# Minibinder design against the XerC core-binding domain

The target was the core-binding (CB) domain of the tyrosine recombinase XerC from Natranaerobius thermophilus.

Target sequence: MRNELLDFLEFLKGEKNLSHYTVDNYYKDLTQAENFFNEQFELYQWDEVTHKHIRHFLAYLKDKNYEKSTTARKLSAIRSLFKFLT

Starting binder sequence: MSALEEYKEARASLFEASIEASFIKLRLLLRIGASREELEEFRDDVDELQKAFDEFFIFVLDNEEELPEEYERFFDKMEERFDVLDEVFDRVLQ

Folding the sequences together gives this model.
Amino acid sequence: MRNELLDFLEFLKGEKNLSHYTVDNYYKDLTQAENFFNEQFELYQWDEVTHKHIRHFLAYLKDKNYEKSTTARKLSAIRSLFKFLT
Amino acid sequence: MSALEEYKEARASLFEASIEASFIKLRLLLRIGASREELEEFRDDVDELQKAFDEFFIFVLDNEEELPEEYERFFDKMEERFDVLDEVFDRVLQ
């Protein structure tokens, strides 16, 4: 999980030339998702993450009272990572 | 049926139609030999559709204590359809 996440961040910095601030937000959002999947489902590979697991993550964020816009940003980050890994 | 339920059903129907229209447009663009730039622009349009779908999904989750089975099936179907679109884009834009 972590190596793929770091590869994605290097891709964002180098190939997409995104700002340090934007890359840092991706890092934070994806690290939170990684920790959730590790801790709640014992998932250690991004290809083990299903749409059902993502729904549990969104429910978790709702229970933590994240704003809808913040939840949407975190979901968008996950989808961007999956598109990079596919 | 409540106004909220009518709204959710109308939005779900629109998303179903929009993704099917996206498959049709992709087939058309491929048949007419659309350029890489045109295909990438259309992929951006599909990405925007997916973002709007995600916001709708979060809206439905916020309105429900538990997601009804019909919405679970709907979201499963939509996620699969978006995945297939992404696979086609990956293949043709390789």

All structures here were computed, not measured, so every effect on binding is a prediction.

## Charged positions on helices 2 and 3

Trial 1 combined Asp62Glu in the binder's helix 2 with Asp83Pro in helix 3 and was predicted to be harmful. In the reference, meaning the best design so far, Asp62 lay against the target's Lys68 in a salt bridge, and Asp83 hydrogen-bonded to the target's His51. The variant could not be placed reliably on the target. Glutamate lengthens the acid's reach and proline disrupts helices, so either swap could have been responsible.

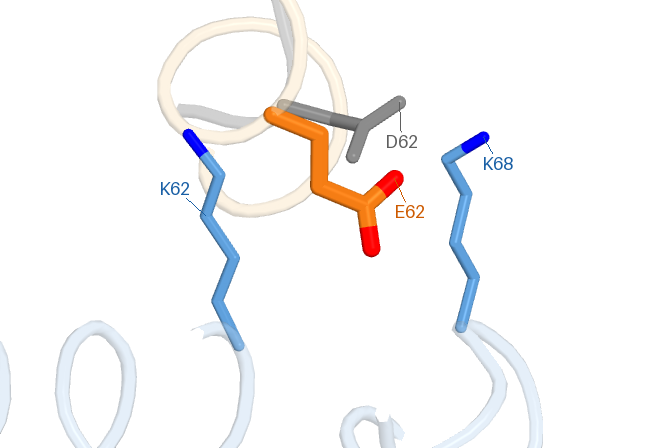
Asp62Glu overlaid on the reference pose by the target's Lys62 and Lys68, with the old side chain gray, the new one orange and target residues blue. In every panel, a dashed line is a polar contact in that particular model; the discussion ignores those that don't recur across predictions.

In trial 2, Arg73Glu in helix 3 was predicted to be harmless, though no improvement. Neither side chain kept up a contact with the target, which probably explains why reversing the charge mattered so little. Elsewhere, the target's Lys83 traded a hydrogen bond from the binder's Gln50 for a salt bridge with its Asp86. The starting design remained the reference.

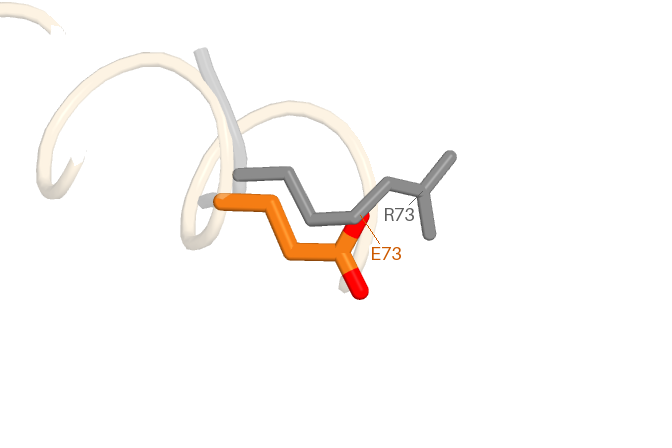
Arg73Glu, with no target residue near enough to be drawn.

Trial 3 tested Glu79His in helix 3, which came out behind in the prediction. The glutamate had rested on the target's His51, hydrogen-bonded to it and formed a salt bridge with the target's Arg79. With histidine, the binding mode became uncertain. A bulky ring may fit poorly between those target side chains.

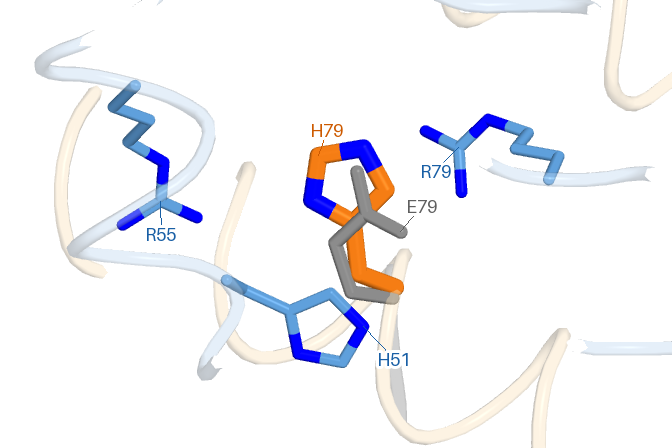
Glu79His overlaid on the reference pose, with the target's His51, Arg55 and Arg79.

Asp62Lys in helix 2 and Glu72Ala in helix 3, made together in trial 4, were predicted to destabilize the complex severely. The first put a positive charge where an acid had paired with the target's Lys68, and the second removed an acid that grazed the target's Arg55. No dependable pose emerged. Repulsion from Lys68 is a plausible cause, but the alanine may have contributed.

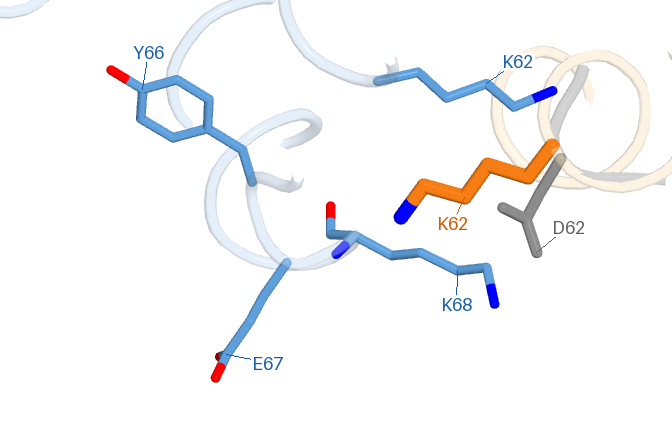
Asp62Lys overlaid on the reference pose, with the target's Lys62, Tyr66, Glu67 and Lys68.

## Helix 2 and the loop after it

Trial 5 made the neighboring helix 2 swaps Asp54Glu and Glu55Lys, and the predicted effect was strongly negative. Asp54 had sat against the target's Leu75 and Arg79, forming a salt bridge with the arginine, while Glu55 only brushed the target's Ala72. The variant had no well-defined placement. A longer acid might have upset the pairing, and a new lysine might have been unwelcome near so basic a surface.

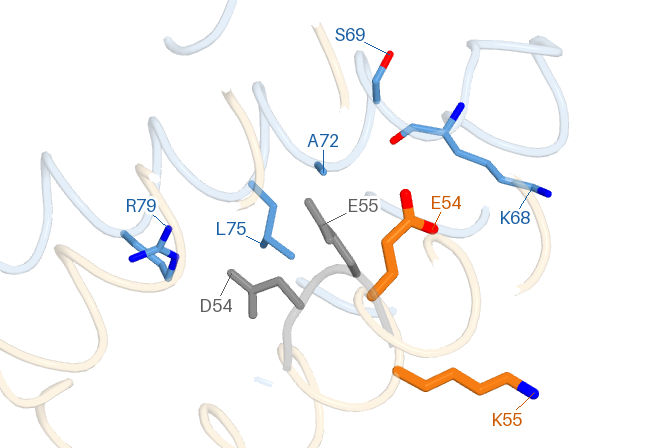
Asp54Glu and Glu55Lys, with the target's Lys68, Ser69, Ala72, Leu75 and Arg79.

Asp62Ser, the only swap in trial 6, was expected to hurt. Serine is short and neutral, so it could not replace the salt bridge to the target's Lys68, and the modeled binder found no trustworthy position. Together with the earlier glutamate and lysine variants, each of which carried a second swap, this suggested that both the charge and the length of aspartate suited the site.

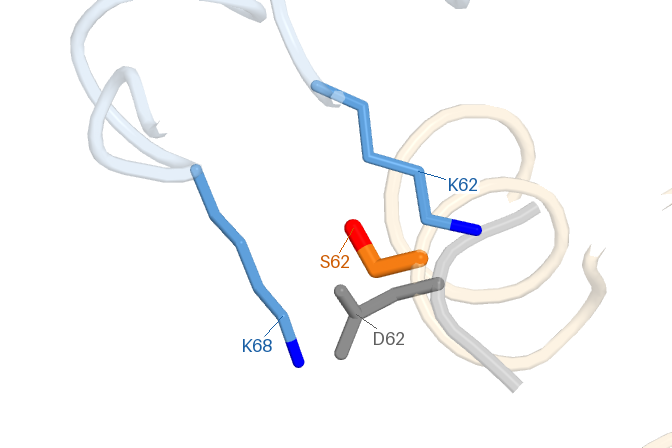
Asp62Ser near the target's Lys62 and Lys68.

Trial 7 took Asp54Glu alone, and it was predicted to be harmful. The charge was unchanged, yet the fit against the target's Leu75 and Arg79 gave way to an uncertain pose. One extra methylene probably put the carboxylate in an awkward place. The setback was smaller than in trial 5, suggesting that Glu55Lys had added to the damage there.

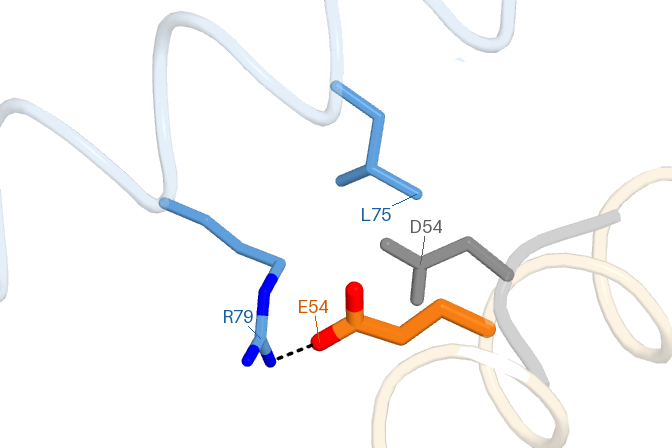
Asp54Glu beside the target's Leu75 and Arg79.

In trial 8, Ile58Met in helix 2 and Glu70Lys in helix 3 together came out behind in the prediction. Ile58 had nestled against the target's Lys68, Thr71 and Ala72, whereas Glu70 had no lasting partner on the target. The variant's contacts could not be determined reliably. Flexible methionine may have filled the site less well than branched isoleucine, although the added positive charge could also have mattered.

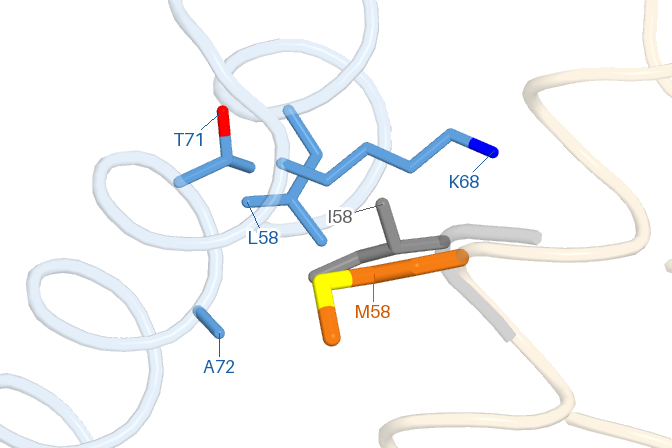
Ile58Met with the target's Leu58, Lys68, Thr71 and Ala72.

Trial 9 introduced Phe57Arg in helix 2, which was predicted to destabilize the complex greatly. The phenyl ring had lain against the target's Arg55 and Leu58, and with arginine in its place no convincing pose was found. The likely problem was a positive charge directly facing Arg55.

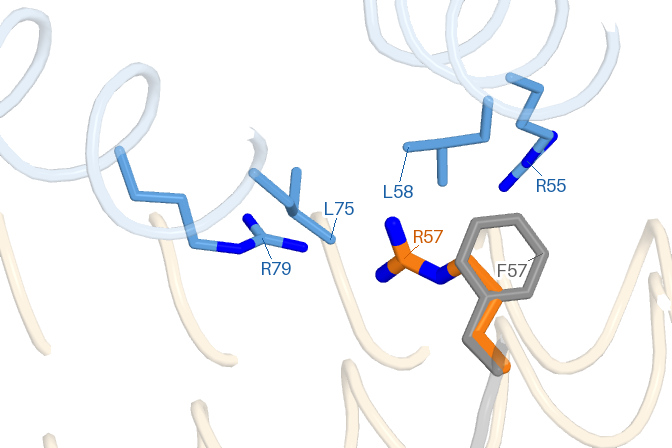
Phe57Arg overlaid on the reference pose, with the target's Arg55, Leu58, Leu75 and Arg79.

Trial 10 paired Phe57Glu with Glu65Asn, in the loop after helix 2, and the predicted effect was strongly positive. Glu57 replaced the ring's contacts with a salt bridge to the target's Arg55. Asn65 lightly touched the target's Lys62, where the glutamate had made no stable contact.

Nearby, the binder's Ile58 reached the target's Leu58, Leu61 settled against the target's Arg55, and Glu72 formed a salt bridge with the target's Lys52. The binder's Gln50 lost its hydrogen bond to the target's Lys83. The contrast with trial 9 fitted a preference for negative charge opposite Arg55, but neither swap was tested alone. Both were carried into the new reference.

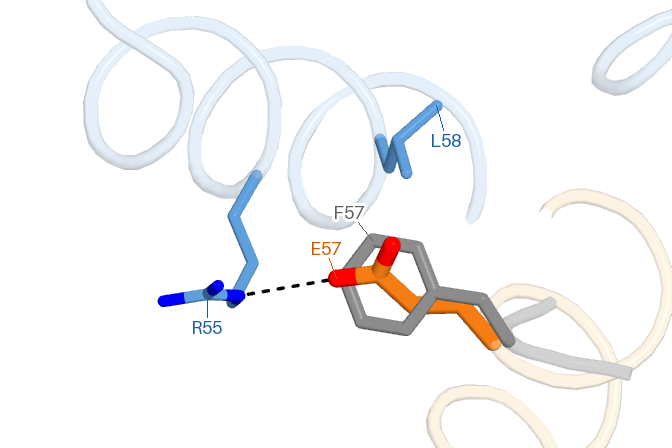
Phe57Glu beside the target's Arg55 and Leu58.

## The binding face across both helices

Asp76His in helix 3 was the swap in trial 11, and it was expected to hurt badly. Asp76 had formed salt bridges with the target's Lys52 and Arg55, and the histidine variant had no credible docked position. A larger, mostly neutral ring probably could not satisfy these positive charges as the compact carboxylate had.

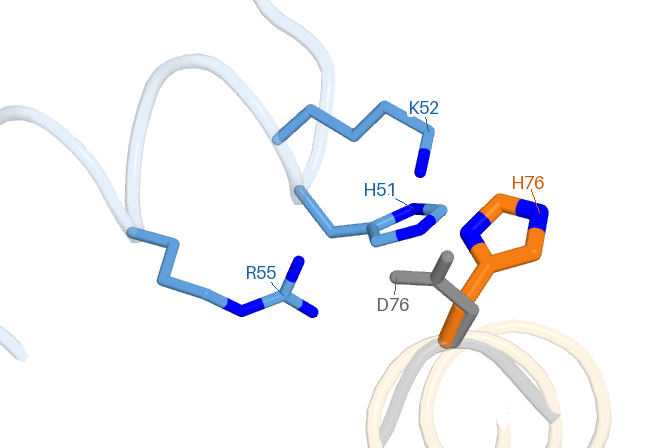
Asp76His overlaid on the reference pose, with the target's His51, Lys52 and Arg55.

Trial 12 tried Gln50His in helix 2, and the predicted effect was neutral. Glutamine had leaned on the target's Arg79, and histidine kept that contact while adding a hydrogen bond to it. The site appeared to accept either polar side chain, but the extra bond brought no evident gain, so the reference kept Gln50.

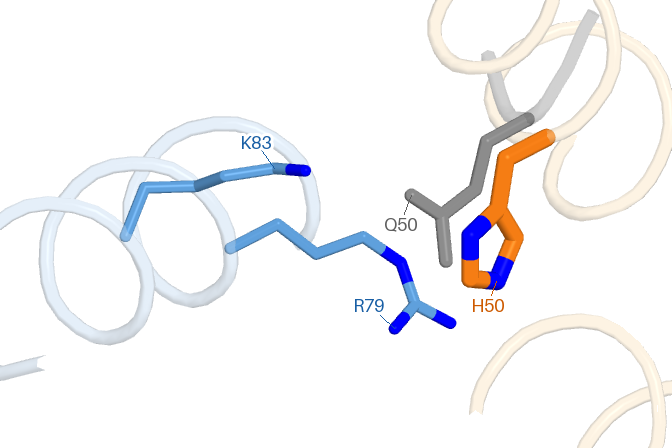
Gln50His near the target's Arg79 and Lys83.

In trial 13, Ile58Val came out far behind in the prediction. Valine, one methyl group smaller, still met the target's Lys68, Thr71 and Ala72 but no longer reached the target's Leu58. The binder's Leu61 also lost its contact with the target's Arg55 and its backbone hydrogen bond to the target's Lys62, and Gln50 came away from the target's Arg79.

New polar links ran from the binder's Gln50, Asp54 and Glu57 to the target's Lys83, Ser76 and Arg79, respectively. They apparently could not make up for a looser fit toward the end of helix 2.

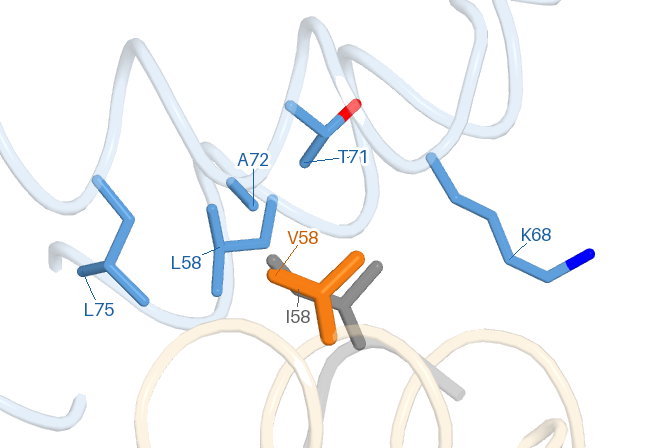
Ile58Val with the target's Leu58, Lys68, Thr71, Ala72 and Leu75.

Trial 14 made Asp86Phe in helix 3, which was predicted to stabilize the complex. The aspartate's salt bridge to the target's Lys83 gave way to a ring resting against that lysine. The binder's Gln50 regained its hydrogen bond to Lys83, while Asp54 lay less closely against the target's Arg79 but kept its salt bridge. Lysine has a long hydrocarbon stem, and covering it may have been worth more than another charge pair, since the binder's Asp47 already supplied one. Phe86 joined the reference.

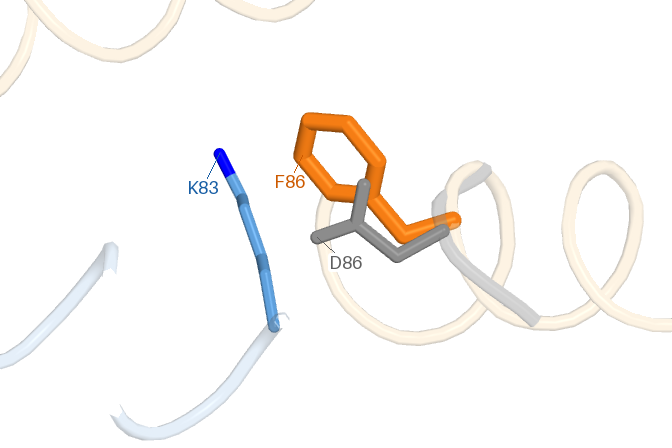
Asp86Phe beside the target's Lys83.

Glu79Asn, in trial 15, was predicted to be helpful. Asparagine stayed against the target's His51 and made a hydrogen bond to the target's Arg79 in place of the salt bridge. A negative charge therefore seemed unnecessary at this helix 3 position. Given the histidine result in trial 3, on an earlier reference, a compact polar group may simply have fitted best. The swap was carried forward.

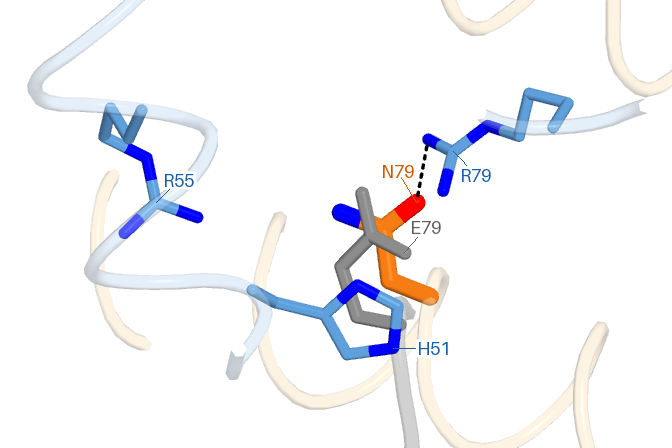
Glu79Asn with the target's His51, Arg55 and Arg79.

## Helix 2 opposite the target's Lys68 to Lys83

Trial 16 tested Ile58Tyr, and it was predicted to be very harmful. Tyrosine kept contact with the target's Lys68 and Thr71 but lost the target's Leu58 and Ala72. As valine had also fared poorly, the site seemed to need a particular shape, which a large flat ring did not supply.

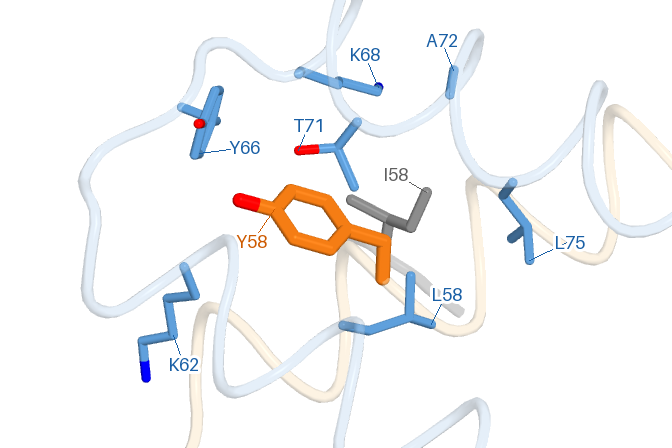
Ile58Tyr with the target's Leu58, Lys68, Thr71, Ala72 and Leu75 among the surrounding residues.

Trial 17 combined Asp54Asn with Glu80Arg in helix 3, and the predicted effect was negative. Asn54 lay against the target's Leu75 and Arg79, but offered the arginine a hydrogen bond instead of a salt bridge. Position 80 only skimmed the target's His51 before and after. The binder's Glu57 gained a salt bridge to Arg79, and its Ile58 exchanged contact with the target's Leu58 for Leu75. Both swaps made the binder less negative against a basic surface, and either could have caused the decline.

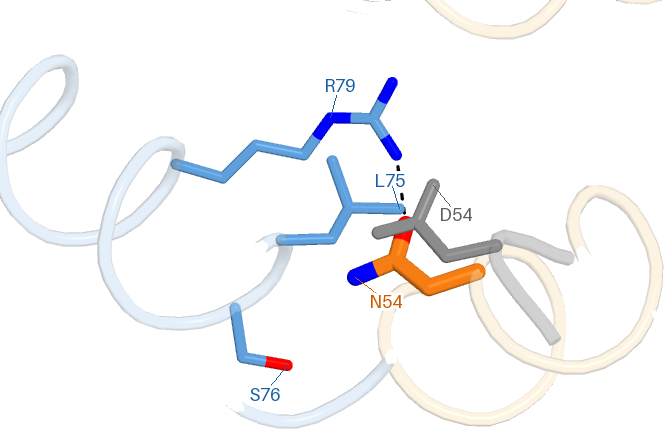
Asp54Asn with the target's Leu75, Ser76 and Arg79.

Asp47Glu and Ile58Leu, both in helix 2, made up trial 18 and were expected to hurt. Glu47 made only glancing contact with the target's Lys83, where aspartate had formed a salt bridge. Leucine retained the target's Leu58, Thr71 and Ala72 but lost Lys68. The binder's Gln50 also slipped off the target's Arg79, and its Asp90 lost a hydrogen bond to the target's Thr86. Both swaps kept the chemistry while altering the shape, and their effects could not be separated.

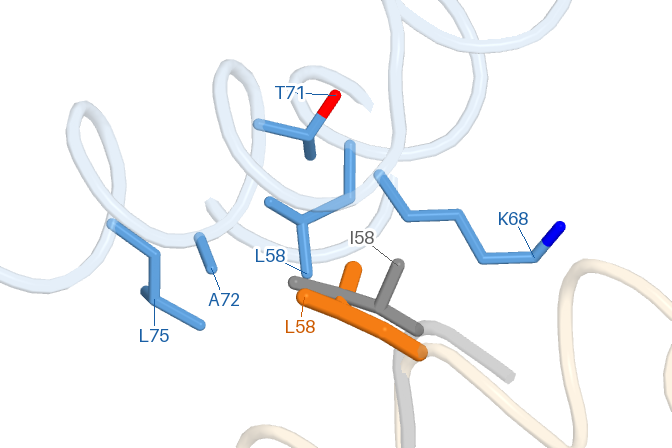
Ile58Leu with the target's Leu58, Lys68, Thr71, Ala72 and Leu75.

## The complete interface

The best design came from trial 15 and carried Phe57Glu, Glu65Asn, Glu79Asn and Asp86Phe. It came out far ahead of the starting design in the prediction, with a confidently modeled interface.

Final binder sequence: MSALEEYKEARASLFEASIEASFIKLRLLLRIGASREELEEFRDDVDELQKAFDEFEIFVLDNENELPEEYERFFDKMNERFDVLFEVFDRVLQ

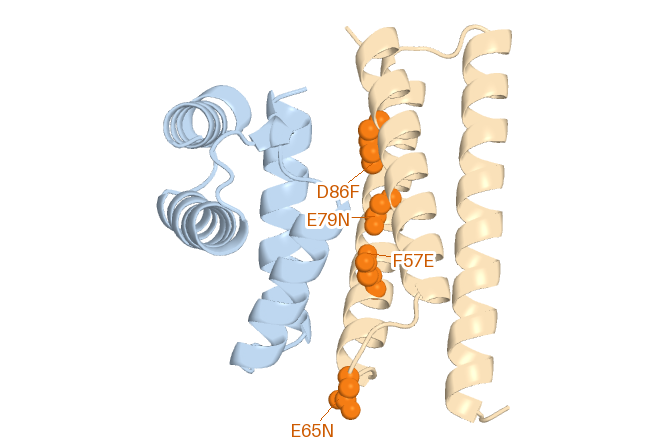
The final complex, with the target pale blue, the binder pale orange and side chains that differ from the start shown as orange spheres.

## What the target wants from a binder

The predictions favored well-placed acids facing this lysine- and arginine-rich surface. On helix 2, the binder's Asp47, Asp54, Glu57 and Asp62 paired with the target's Lys83, Arg79, Arg55 and Lys68, respectively. On helix 3, Glu72 and Asp76 engaged the target's Lys52 and Arg55. Length mattered as well as charge, most clearly at position 54, where aspartate was preferred to glutamate.

Among the nonpolar contacts, the predictions favored isoleucine at binder position 58, fitted against the target's Leu58, Lys68, Thr71 and Ala72. The binder's Leu61 supported that patch and, like Glu64, made a backbone hydrogen bond to the target's Lys62.

Not every basic residue called for another acid. The preferred choices were asparagine at binder position 79, between the target's His51 and Arg79, and phenylalanine at position 86, against the target's Lys83. Position 50 accepted glutamine or histidine, while the binder's Asp83 and Asp90 hydrogen-bonded to the target's His51 and Thr86.

The predictions argued against positive charge on the binding face, histidine at binder positions 76 or 79, removing the acid at 62, and smaller or bulkier replacements for Ile58.